# Steps at a nanobody–acetyltransferase interface

The target is an acetyltransferase from Streptomyces, a member of a broad class of enzymes that transfer acetyl groups; the chain used here may be one domain of it. The binder is a nanobody of 118 residues. Structures and outcomes alike are computed predictions; none has been measured at the bench.

Target sequence: MTPTLHSERLEFAPYRSEDEEDFVTLLRNEEVCRWMGQDQVPEEDLRKAFRMMLTEIYPKNLFDVWGLWHEGQYVGHAEVKKTGNVDGHELITALAPAYWGKGLGTEVVRTLLRHAADNLGLKEAYGMVGAENAASLAMAERLGFRHVRDVVGDDGSVTKMVVISTADVL

Starting nanobody: QVQLVESGGGLVQAGGSLRLSCVVSGSVFNILAMGWYRQAPGKQRELVAAIIYEEVPEYVDSVKGRFTISKDNAKKTVYLQMNSLKPEDTADYFCNLRSFSRGSSNVWGQGTQVTVSS

Predicted structure:
């Protein structure tokens, strides 16, 4: 079962069924998808992914996935899970655009890295950042992420794969 | 630039077995589902089996107990072991990958034909 976590300003909590619309709204947002280096996928796929969190991921403890709340308001999404194309674990983060530029992204990543190190025993974690997302790339560099390689989509878009040692979290 | 290449189709007698392979090339992350669909002549494409979140196998009822989906992460390959084949399993079989990866969110292979003779 995904544990509840806290940072200075955020609560990380497992989703409940009433959170589905908030999740779908966040991940259907074009700016959020662009920031994440991800495609805007069909709404039905997002709803399937959400419902699988409740029915399979949490009960079987397959990986950790959270909603993010700031003072009771839903503001984002976070995951730590193994990924099939990298021998390792991937951090996935998203924040609603209204919460960008306030240091919350850094706060989320640090909290996830501490959890990865302390509770999951991970020595490193990967991230995917859209190449045009200068703010997120600068944040990743300041946190100590290093570039691994570029991932080029069929449309020519570039996503940068980055990695960090969990020992570098301070 | 994710591509899926299927192999392993062919002609087999009823009651026989085949193993389909789907090799993934390119980089993809945050995979939602990977698996197999089939399409018989004059019919709509239907799900056969998939691995959801890289962990949870799902099957259509008509193949449960006969087909097994599995993966080999080192080879970037998904397999469909098809046992106790019936003439109604005759179809084109397509590998499919669904992910959140930019430019690779819904990828199809070219298909491989399975023909089961009575």
């Amino acid at each position: 079962m995904t544990p509840t976590l806290h940072s200075e300003r955020l609560e990380f909590a497992p989703y409940r069924s009433e959170d589905e619309e908030d999740f779908v709204t966040l991940l259907r947002n074009e700016e959020v998808c662009r920031w994440m280096g991800q495609d805007q996928v069909p709404e039905e796929d997002l709803r399937k992914a959400f419902r699988m969190m409740l029915t399979e991921i949490y009960p079987k403890n397959l990986f950790d996935v959270w909603g993010l709340w700031h003072e009771g308001q839903y503001v984002g999404h976070a995951e730590v899970k193994k990924t099939g194309n990298v021998d390792g674990h991937e951090l996935i983060t998203a924040l609603a655009p209204a919460y960008w530029g306030k240091g919350l992204g850094t706060e989320v990543v640090r909290t996830l890295l501490r959890h990865a190190a302390d509770n999951l025993g991970l020595k490193e974690a990967y991230g995917m950042v859209g190449a045009e997302n200068a703010a997120s790339l600068a944040m990743a560099e300041r946190l100590g992420f290093r570039h691994v390689r570029d991932v080029v989509g069929d449309d020519g878009s570039v996503t940068k794969m980055v990695v960090i040692s969990t020992a570098d979290v301070l | 630039q994710v591509q899926l290449v299927e192999s392993g189709g062919g002609l087999v007698q009823a009651g026989g077995s085949l193993r389909l392979s789907c090799v993934v090339s390119g980089s993809v992350f945050n995979i939602l589902a990977m698996g197999w669909y089939r399409q018989a002549p004059g019919k709509q494409r239907e799900l056969v089996a998939a691995i959801i979140y890289e962990e949870v196998p799902e099957y259509v009822d008509s193949v449960k107990g006969r087909f097994t989906i599995s993966k080999d992460n080192a080879k970037k390959t998904v397999y469909l072991q098809m046992n106790s084949l019936k003439p109604e399993d005759t179809a084109d079989y397509f590998c499919n990958l669904r992910s959140f990866s930019r430019g690779s969110s819904n990828v199809w292979g070219q298909g491989t034909q399975v023909t089961v003779s009575s």

Residues are numbered sequentially along each chain, not by an antibody scheme. The starting nanobody is the first template, and each step is compared with the template of the moment.

In the starting model, all three CDR loops touch the target. In CDR1, Phe29 rests against the target's Met128 and Thr159, Asn30 hydrogen-bonds to its Lys81, and Leu32 sits over its Asp45 and Ala49. In CDR2, Tyr53 lies among the target's Ala49, Met52, Ile57 and Phe63, while the Glu54 side chain bonds to the backbone of its Gly84. In CDR3, Arg98 and Arg102 form salt bridges with the target's Asp45 and Glu132, and Phe100 covers its Gln38, Val41 and Leu46.

## 1. Val28→Ile with Phe100→His

This step pairs a CDR1 substitution, Val28→Ile, with a CDR3 one, Phe100→His. Predicted affinity class for the pair: compromised. The template stays as it was.

Val28 touches the target's Asn85 and bonds to it through its own backbone; Ile28 keeps the touch but loses the bond. His100 keeps Phe100's contacts with the target's Gln38 and Val41 and the backbone pairing with its Asp39, but gives up Leu46. Nearby, Leu32 loses the target's Ala49, and Tyr53 loses its bond to the Ala49 backbone. Histidine is smaller and more polar than phenylalanine, which may suit Val41 and Leu46 less well, though the two substitutions cannot be separated.

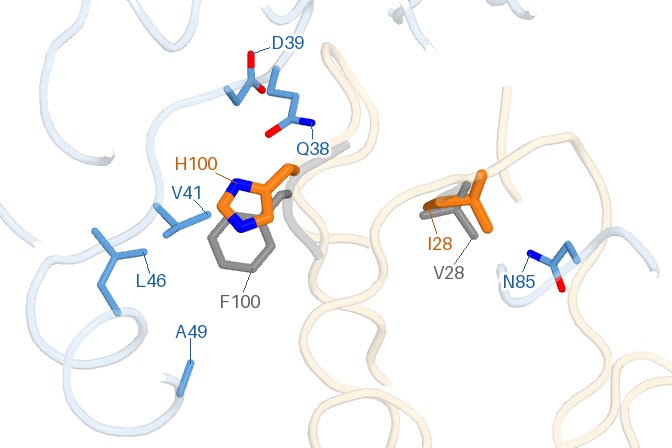
Close-up of Phe100→His and Val28→Ile, old side chains gray and new ones orange, with target residues Gln38, Asp39, Val41, Leu46, Ala49 and Asn85 in blue. These views use one predicted model apiece and draw its polar contacts as dashes; the description keeps to bonds found in a majority of the models.

## 2. Leu32→Tyr

Leu32, in CDR1, faces the target's Asp45 and Ala49. The Leu32→Tyr mutant should bind the target less avidly than the template, which is retained.

Tyr32 gains a hydrogen bond to the target's Asp45 and a contact with its Val41, but leaves Ala49. The neighboring Asn30 also loses its contact with the target's Ile92. The likely reading is that one new polar bond does not repay the packing lost around it.

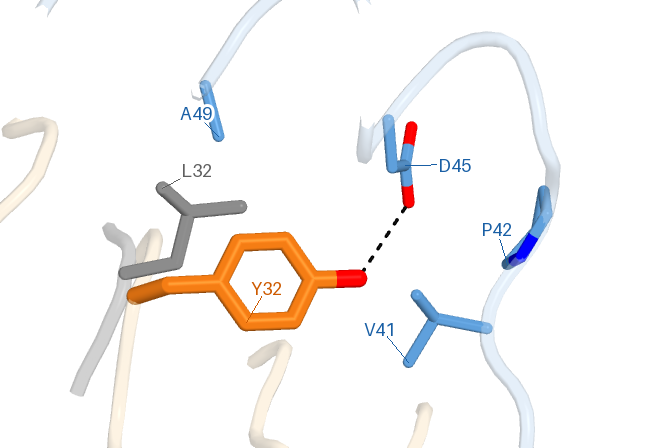
Close-up of Leu32→Tyr, with target residues Val41, Pro42, Asp45 and Ala49.

## 3. Gly26→Leu with Glu54→Pro

Gly26→Leu falls at the start of CDR1, where the glycine only brushes the target's Asn85; Glu54→Pro falls in CDR2. Tagged with both, the binder is now predicted to bind the target much less readily. Neither substitution is kept.

Leu26 finds no lasting contact. Pro54 leans on the target's Leu62 and Phe63, but the side-chain bond from Glu54 to the Gly84 backbone is gone. In CDR1, Asn30 loses both the target's Lys81 and Ile92, and Leu32 loses Ala49. Proline has no polar side chain with which to replace glutamate's bond, which may be part of the cost; the share due to Leu26 is unknown.

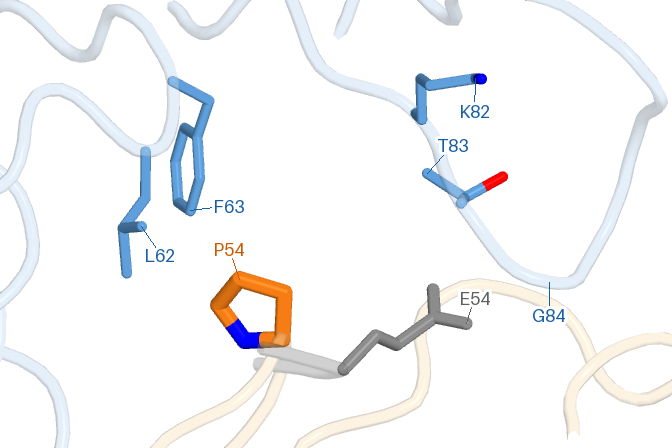
Close-up of Glu54→Pro, with target residues Leu62, Phe63, Lys82, Thr83 and Gly84.

## 4. Leu32→Pro, Glu58→Gly and Gly103→His

Three loops change at once: Leu32→Pro in CDR1, Glu58→Gly in CDR2 and Gly103→His in CDR3. Following these substitutions, the target is expected to be bound far worse than by the template, which carries on unchanged.

In the template, Leu32 covers the target's Asp45 and Ala49, Glu58 lies close to its Lys48 and Met52, and the backbone of Gly103 bonds to its Asp39. In the mutant, the model cannot place any of the three substituted residues reliably, so there are no new contacts to interpret. Proline restricts the backbone and glycine loosens it, so altered loop shape is one possible cause, but nothing here isolates it.

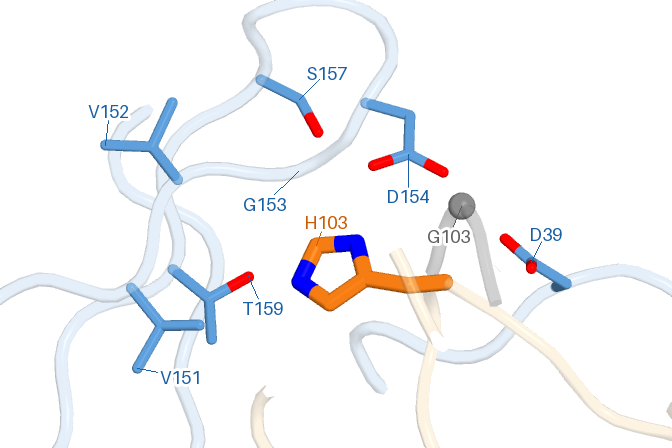
Close-up of Gly103→His, with target residues Asp39, Val151, Val152, Gly153, Asp154, Ser157 and Thr159.

## 5. Asn30→Ile, Leu32→Phe and Glu58→Ser

Two substitutions fall in CDR1, Asn30→Ile and Leu32→Phe, and one in CDR2, Glu58→Ser. Predicted affinity class for the trio: severely compromised. The template does not change.

Asn30 starts with a hydrogen bond to the target's Lys81 and a contact with its Ile92; Leu32 and Glu58 sit as described in the previous step. Again the model gives no trustworthy position for the new residues. Isoleucine cannot make asparagine's hydrogen bond, and serine lacks the negative charge that glutamate holds near the target's Lys48; either loss could contribute, and the verdict on Phe32 itself stays open.

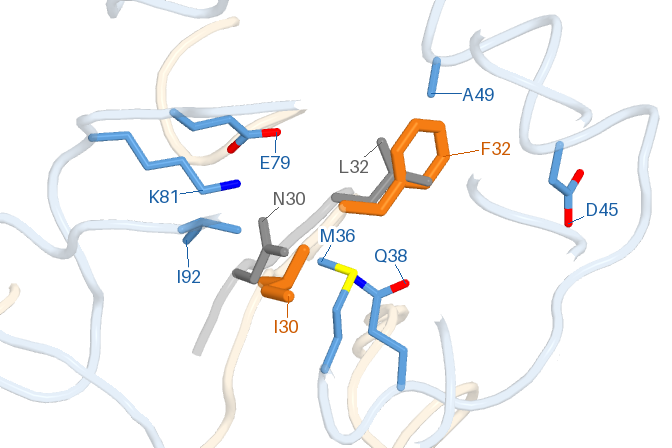
Close-up of Asn30→Ile and Leu32→Phe, with target residues Met36, Gln38, Asp45, Ala49, Glu79, Lys81 and Ile92.

## 6. Phe29→Tyr, Asn30→Arg and Glu55→Ala

Phe29→Tyr and Asn30→Arg are neighbors in CDR1; Glu55→Ala is in CDR2, beside the target's Leu62. The triple mutant should bind the target more avidly than the template. All three substitutions carry forward.

Tyr29 keeps the target's Met128 and Thr159, adds Val151, and hydrogen-bonds to Thr159 and to the Gly37 backbone. Arg30 gives up Lys81 but forms a salt bridge with the target's Glu90, bonds to Gln38 and the Met36 backbone, and still covers Ile92. Ala55 only grazes Leu62. Elsewhere, Arg102 gains bonds to the target's Thr159 and the Val158 backbone. Arginine's positive charge suits Glu90, a plausible source of some of the gain, but the three changes arrive together.

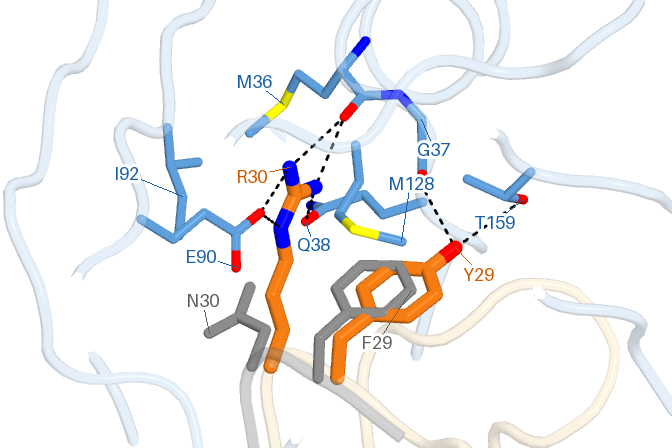
Close-up of Phe29→Tyr and Asn30→Arg, with target residues Met36, Gly37, Gln38, Glu90, Ile92, Met128 and Thr159.

## 7. Phe100→Tyr

Phe100 sits in CDR3 over the target's Gln38, Val41 and Leu46. Tagged Phe100→Tyr, the binder is now predicted to bind the target more readily. Tyr100 joins the template.

Tyr100 keeps Gln38, Val41 and the backbone pairing with the target's Asp39, but no longer reaches Leu46. In CDR2, Glu54 now meets the target's Thr83, and Ala55 settles against Leu62 and Phe63, while Tyr53 loses its bond to the Ala49 backbone. The contacts at position 100 do not explain the gain by themselves; tyrosine stays aromatic while adding a polar group, which may suit this mixed surface.

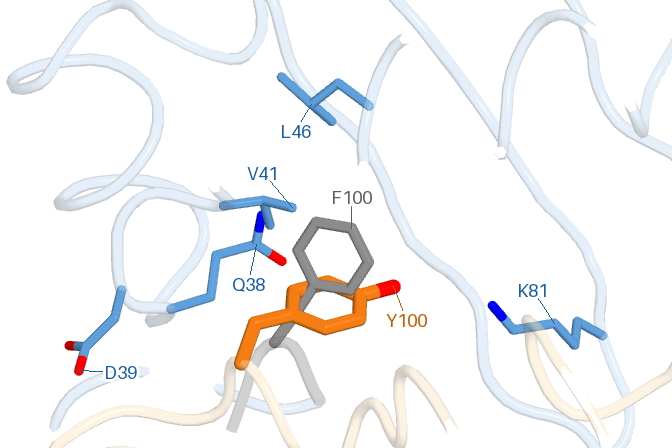
Close-up of Phe100→Tyr, with target residues Gln38, Asp39, Val41, Leu46 and Lys81.

## 8. Val28→His with Ala55→Glu

Val28→His is in CDR1, near the target's Asn85; Ala55→Glu, in CDR2, restores the residue the starting design had there. Following the pair, the target is expected to be bound far worse than by the template. Val28 and Ala55 stay.

The backbone of His28 gains a hydrogen bond to Asn85. Glu55 keeps the target's Leu62 but loses Phe63. Further off, the framework residue Asn73 loses its bond to the Thr83 backbone, and Arg102 loses its contact with the target's Ser157. A charged glutamate is a poor match for Leu62 and Phe63, a likely part of the problem, though His28 may share the blame.

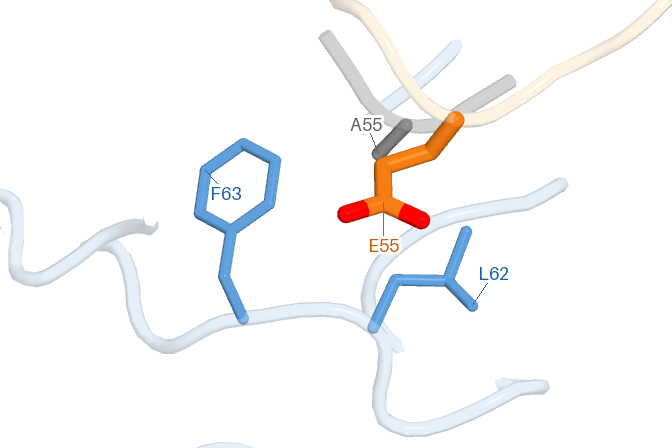
Close-up of Ala55→Glu, with target residues Leu62 and Phe63.

## 9. Ala55→Ile

The same CDR2 position now takes a greasy side chain, alone. Predicted affinity class for Ala55→Ile: compromised. Ala55 remains in the template.

Ile55 holds the target's Leu62 but, like Glu55, loses Phe63. Glu54 and Asn73 both lose their contacts with the target's Thr83. There are gains too: Arg30 reaches Met128, and Tyr53 recovers its bond to the Ala49 backbone. Isoleucine is bulkier than alanine, so limited room at this spot is a reasonable inference.

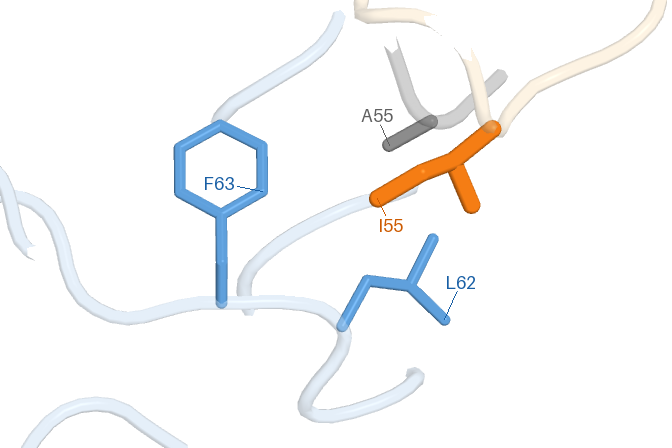
Close-up of Ala55→Ile, with target residues Leu62 and Phe63.

## 10. Tyr53→Leu

Tyr53 is a central CDR2 residue, set among the target's Ala49, Ile57, Phe63 and Glu79. The Tyr53→Leu mutant should bind the target far less avidly than the template, so Tyr53 stays.

Leu53 keeps Ala49 and Phe63 but drops Ile57 and Glu79, including a hydrogen bond to Glu79. In CDR3, Arg102 loses its salt bridge with the target's Glu132 and its bond to the Val158 backbone. Leucine is smaller than tyrosine and cannot hydrogen-bond through its side chain, which probably accounts for much of the drop.

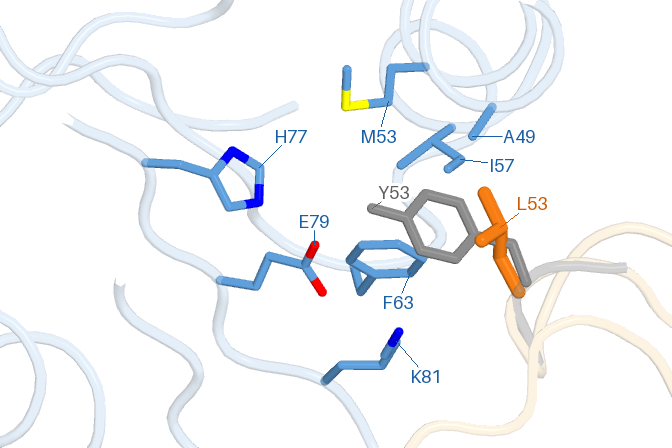
Close-up of Tyr53→Leu, with target residues Ala49, Met53, Ile57, Phe63, His77, Glu79 and Lys81.

## 11. Leu32→Phe with Ser105→Gly

Leu32→Phe returns in CDR1, now beside Arg30, and comes with Ser105→Gly in CDR3, where the serine only skims the target's Asp154. Tagged with both, the binder is now predicted to bind the target more readily. Both enter the template.

Phe32 keeps the target's Asp45 and adds Lys48. Gly105 makes no lasting contact. Around them, Glu54 gains the target's Lys81, Tyr100 gains Asp45, and the framework's Lys76 no longer sits close to the like-charged Arg149. Phenylalanine's larger surface may help at position 32, but Gly105's share is not isolated.

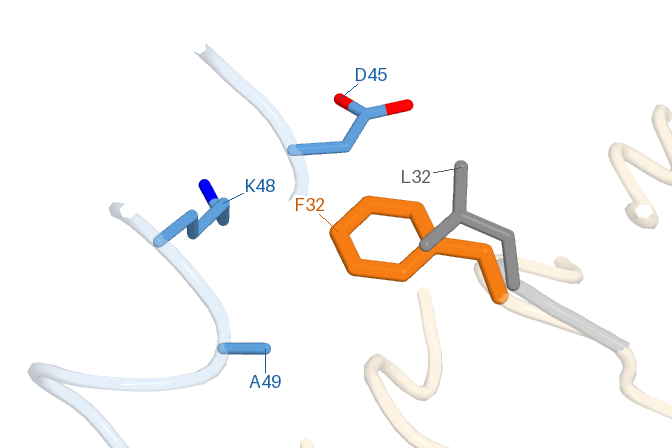
Close-up of Leu32→Phe, with target residues Asp45, Lys48 and Ala49.

## 12. Phe32→Leu, Tyr53→Leu and Arg102→Lys

One residue changes in each loop: Phe32→Leu in CDR1, Tyr53→Leu in CDR2 and Arg102→Lys in CDR3. Following these substitutions, the target is expected to be bound worse than by the template, which keeps Phe32, Tyr53 and Arg102.

Leu32 loses the target's Lys48. Leu53 again retains only Ala49 and Phe63, giving up Met53, Ile57, Glu79 and Lys81. Lys102 still touches the target's Gly37, Gln38 and Ser157, but the salt bridge with Glu132 and the bonds to Thr159 and the Val158 backbone vanish. Lysine keeps the positive charge but offers fewer hydrogen-bonding groups than arginine, a possible contributor among three.

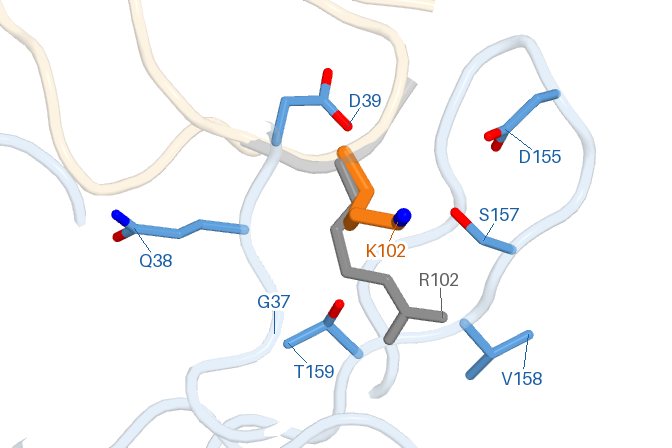
Close-up of Arg102→Lys, with target residues Gly37, Gln38, Asp39, Asp155, Ser157, Val158 and Thr159.

## 13. Arg30→Leu

Arg30, in CDR1, binds the target's Glu90, Gln38 and Met36 backbone, and covers Ile92. Predicted affinity class for Arg30→Leu: compromised. Arg30 is retained.

Leu30 keeps only a packing contact with Gln38. Tyr29 also loses the target's Val151, Phe32 loses Lys48, and Arg102 loses its salt bridge with Glu132. An uncharged, nonpolar side chain cannot answer Glu90, which fits the predicted loss.

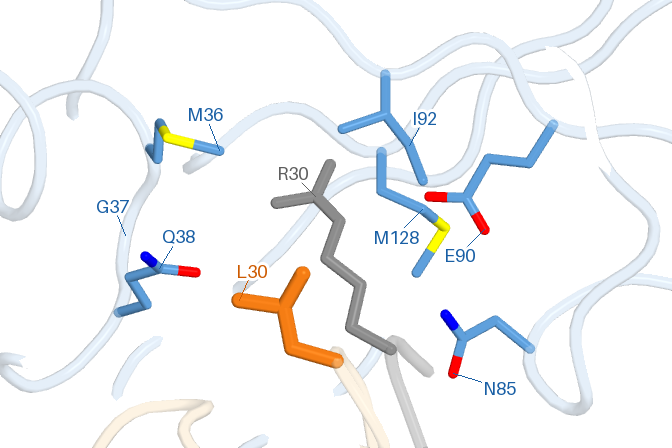
Close-up of Arg30→Leu, with target residues Met36, Gly37, Gln38, Asn85, Glu90, Ile92 and Met128.

## 14. Ser27→Asp

Ser27 sits at the edge of CDR1, against the target's Val151. The Ser27→Asp mutant should bind the target just about as the template does. The substitution is not carried forward.

Asp27 keeps Val151 and adds a salt bridge with the target's Arg149. Opposite charges make that pairing sensible, yet no net gain is predicted; the contacts do not show what offsets it.

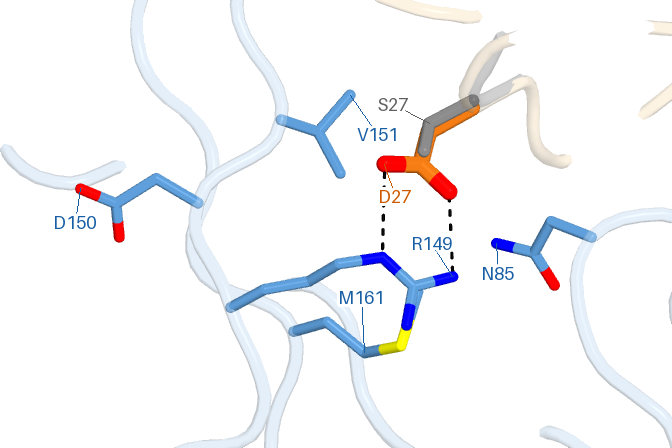
Close-up of Ser27→Asp, with target residues Asn85, Arg149, Asp150, Val151 and Met161.

## 15. Arg30→Ser

Position 30 in CDR1 now receives a small polar residue. Tagged Arg30→Ser, the binder is now predicted to bind the target less readily. Arg30 stays.

Ser30 still hydrogen-bonds to the target's Gln38 but loses Glu90, Ile92 and the Met36 backbone. Serine is short and uncharged, so polarity alone appears not to replace arginine here.

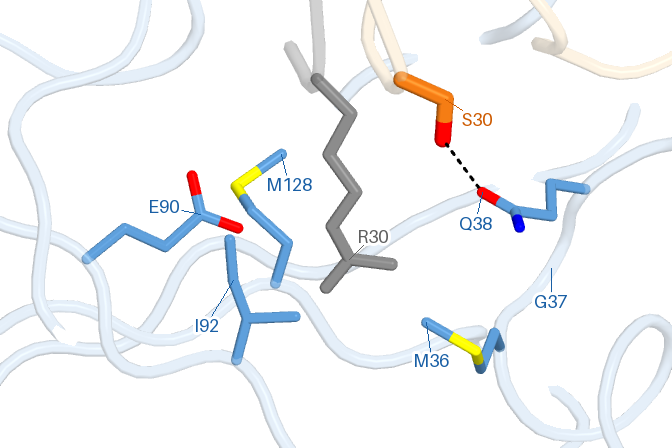
Close-up of Arg30→Ser, with target residues Met36, Gly37, Gln38, Glu90, Ile92 and Met128.

## 16. Ser27→Asp, Glu58→Trp and Gly103→Tyr

Ser27→Asp returns in CDR1, joined by Glu58→Trp in CDR2 and Gly103→Tyr in CDR3. Following the trio, the target is expected to be bound far worse than by the template, and none of the three is adopted.

Asp27 forms its salt bridge with the target's Arg149 as before. Trp58 makes no lasting contact, whereas Glu58 had a salt bridge with Lys48 and touched Met52. Tyr103 lies against the target's Asp154 and Asp155, but Gly103's backbone bonds to Asp39 and Asp154 are lost. Since Ser27→Asp alone is predicted to be neutral, the other two probably carry the damage; tryptophan's lack of charge opposite Lys48 is one plausible reason.

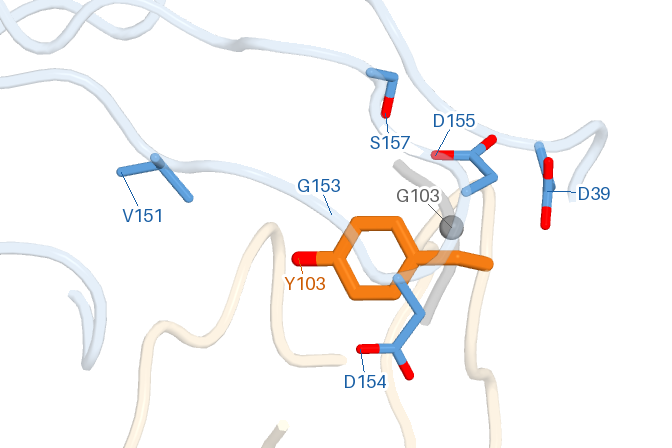
Close-up of Gly103→Tyr, with target residues Asp39, Val151, Gly153, Asp154, Asp155 and Ser157.

## The best design

The best design is the template set at step 11. It differs from the starting nanobody by Phe29→Tyr, Asn30→Arg, Leu32→Phe, Glu55→Ala, Phe100→Tyr and Ser105→Gly, and is predicted to bind far better.

Final nanobody: QVQLVESGGGLVQAGGSLRLSCVVSGSVYRIFAMGWYRQAPGKQRELVAAIIYEAVPEYVDSVKGRFTISKDNAKKTVYLQMNSLKPEDTADYFCNLRSYSRGSGNVWGQGTQVTVSS

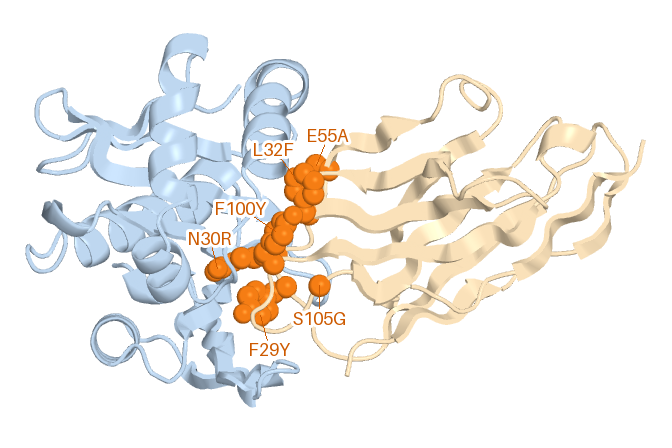
The whole final complex, target pale blue and binder pale orange, with the side chains that differ from the start shown as orange spheres.

## What this target wants from a binder

The predictions favor a long, positively charged side chain at binder position 30, where Arg30 meets the target's Glu90, Gln38 and Met36 backbone; leucine and serine, each tested alone, both fall short. They also favor tyrosine at position 53, against the target's Ala49, Ile57, Phe63 and Glu79. Leucine there is costly by itself.

Position 55 favors a small side chain beside the target's Leu62 and Phe63. Isoleucine alone is worse, and glutamate fares badly in company with another change. Position 100 favors tyrosine over phenylalanine; histidine looks poorer, but was tried only in a pair.

Other lessons are less certain. Phenylalanine at position 32 appears in one improved combination and one poor one, while tyrosine there is worse alone. Tyr29 looks well matched to the target's Thr159 and Gly37 backbone, but was never tested by itself. Arg102, Glu58 and Gly103 hold the target's Glu132, Lys48 and Asp39 respectively, and every combination that alters them is predicted to be worse, so keeping them is the cautious choice. So is avoiding proline at positions 32 and 54.

Finally, an added salt bridge is not automatically a gain: Asp27 pairs with the target's Arg149 with no predicted benefit.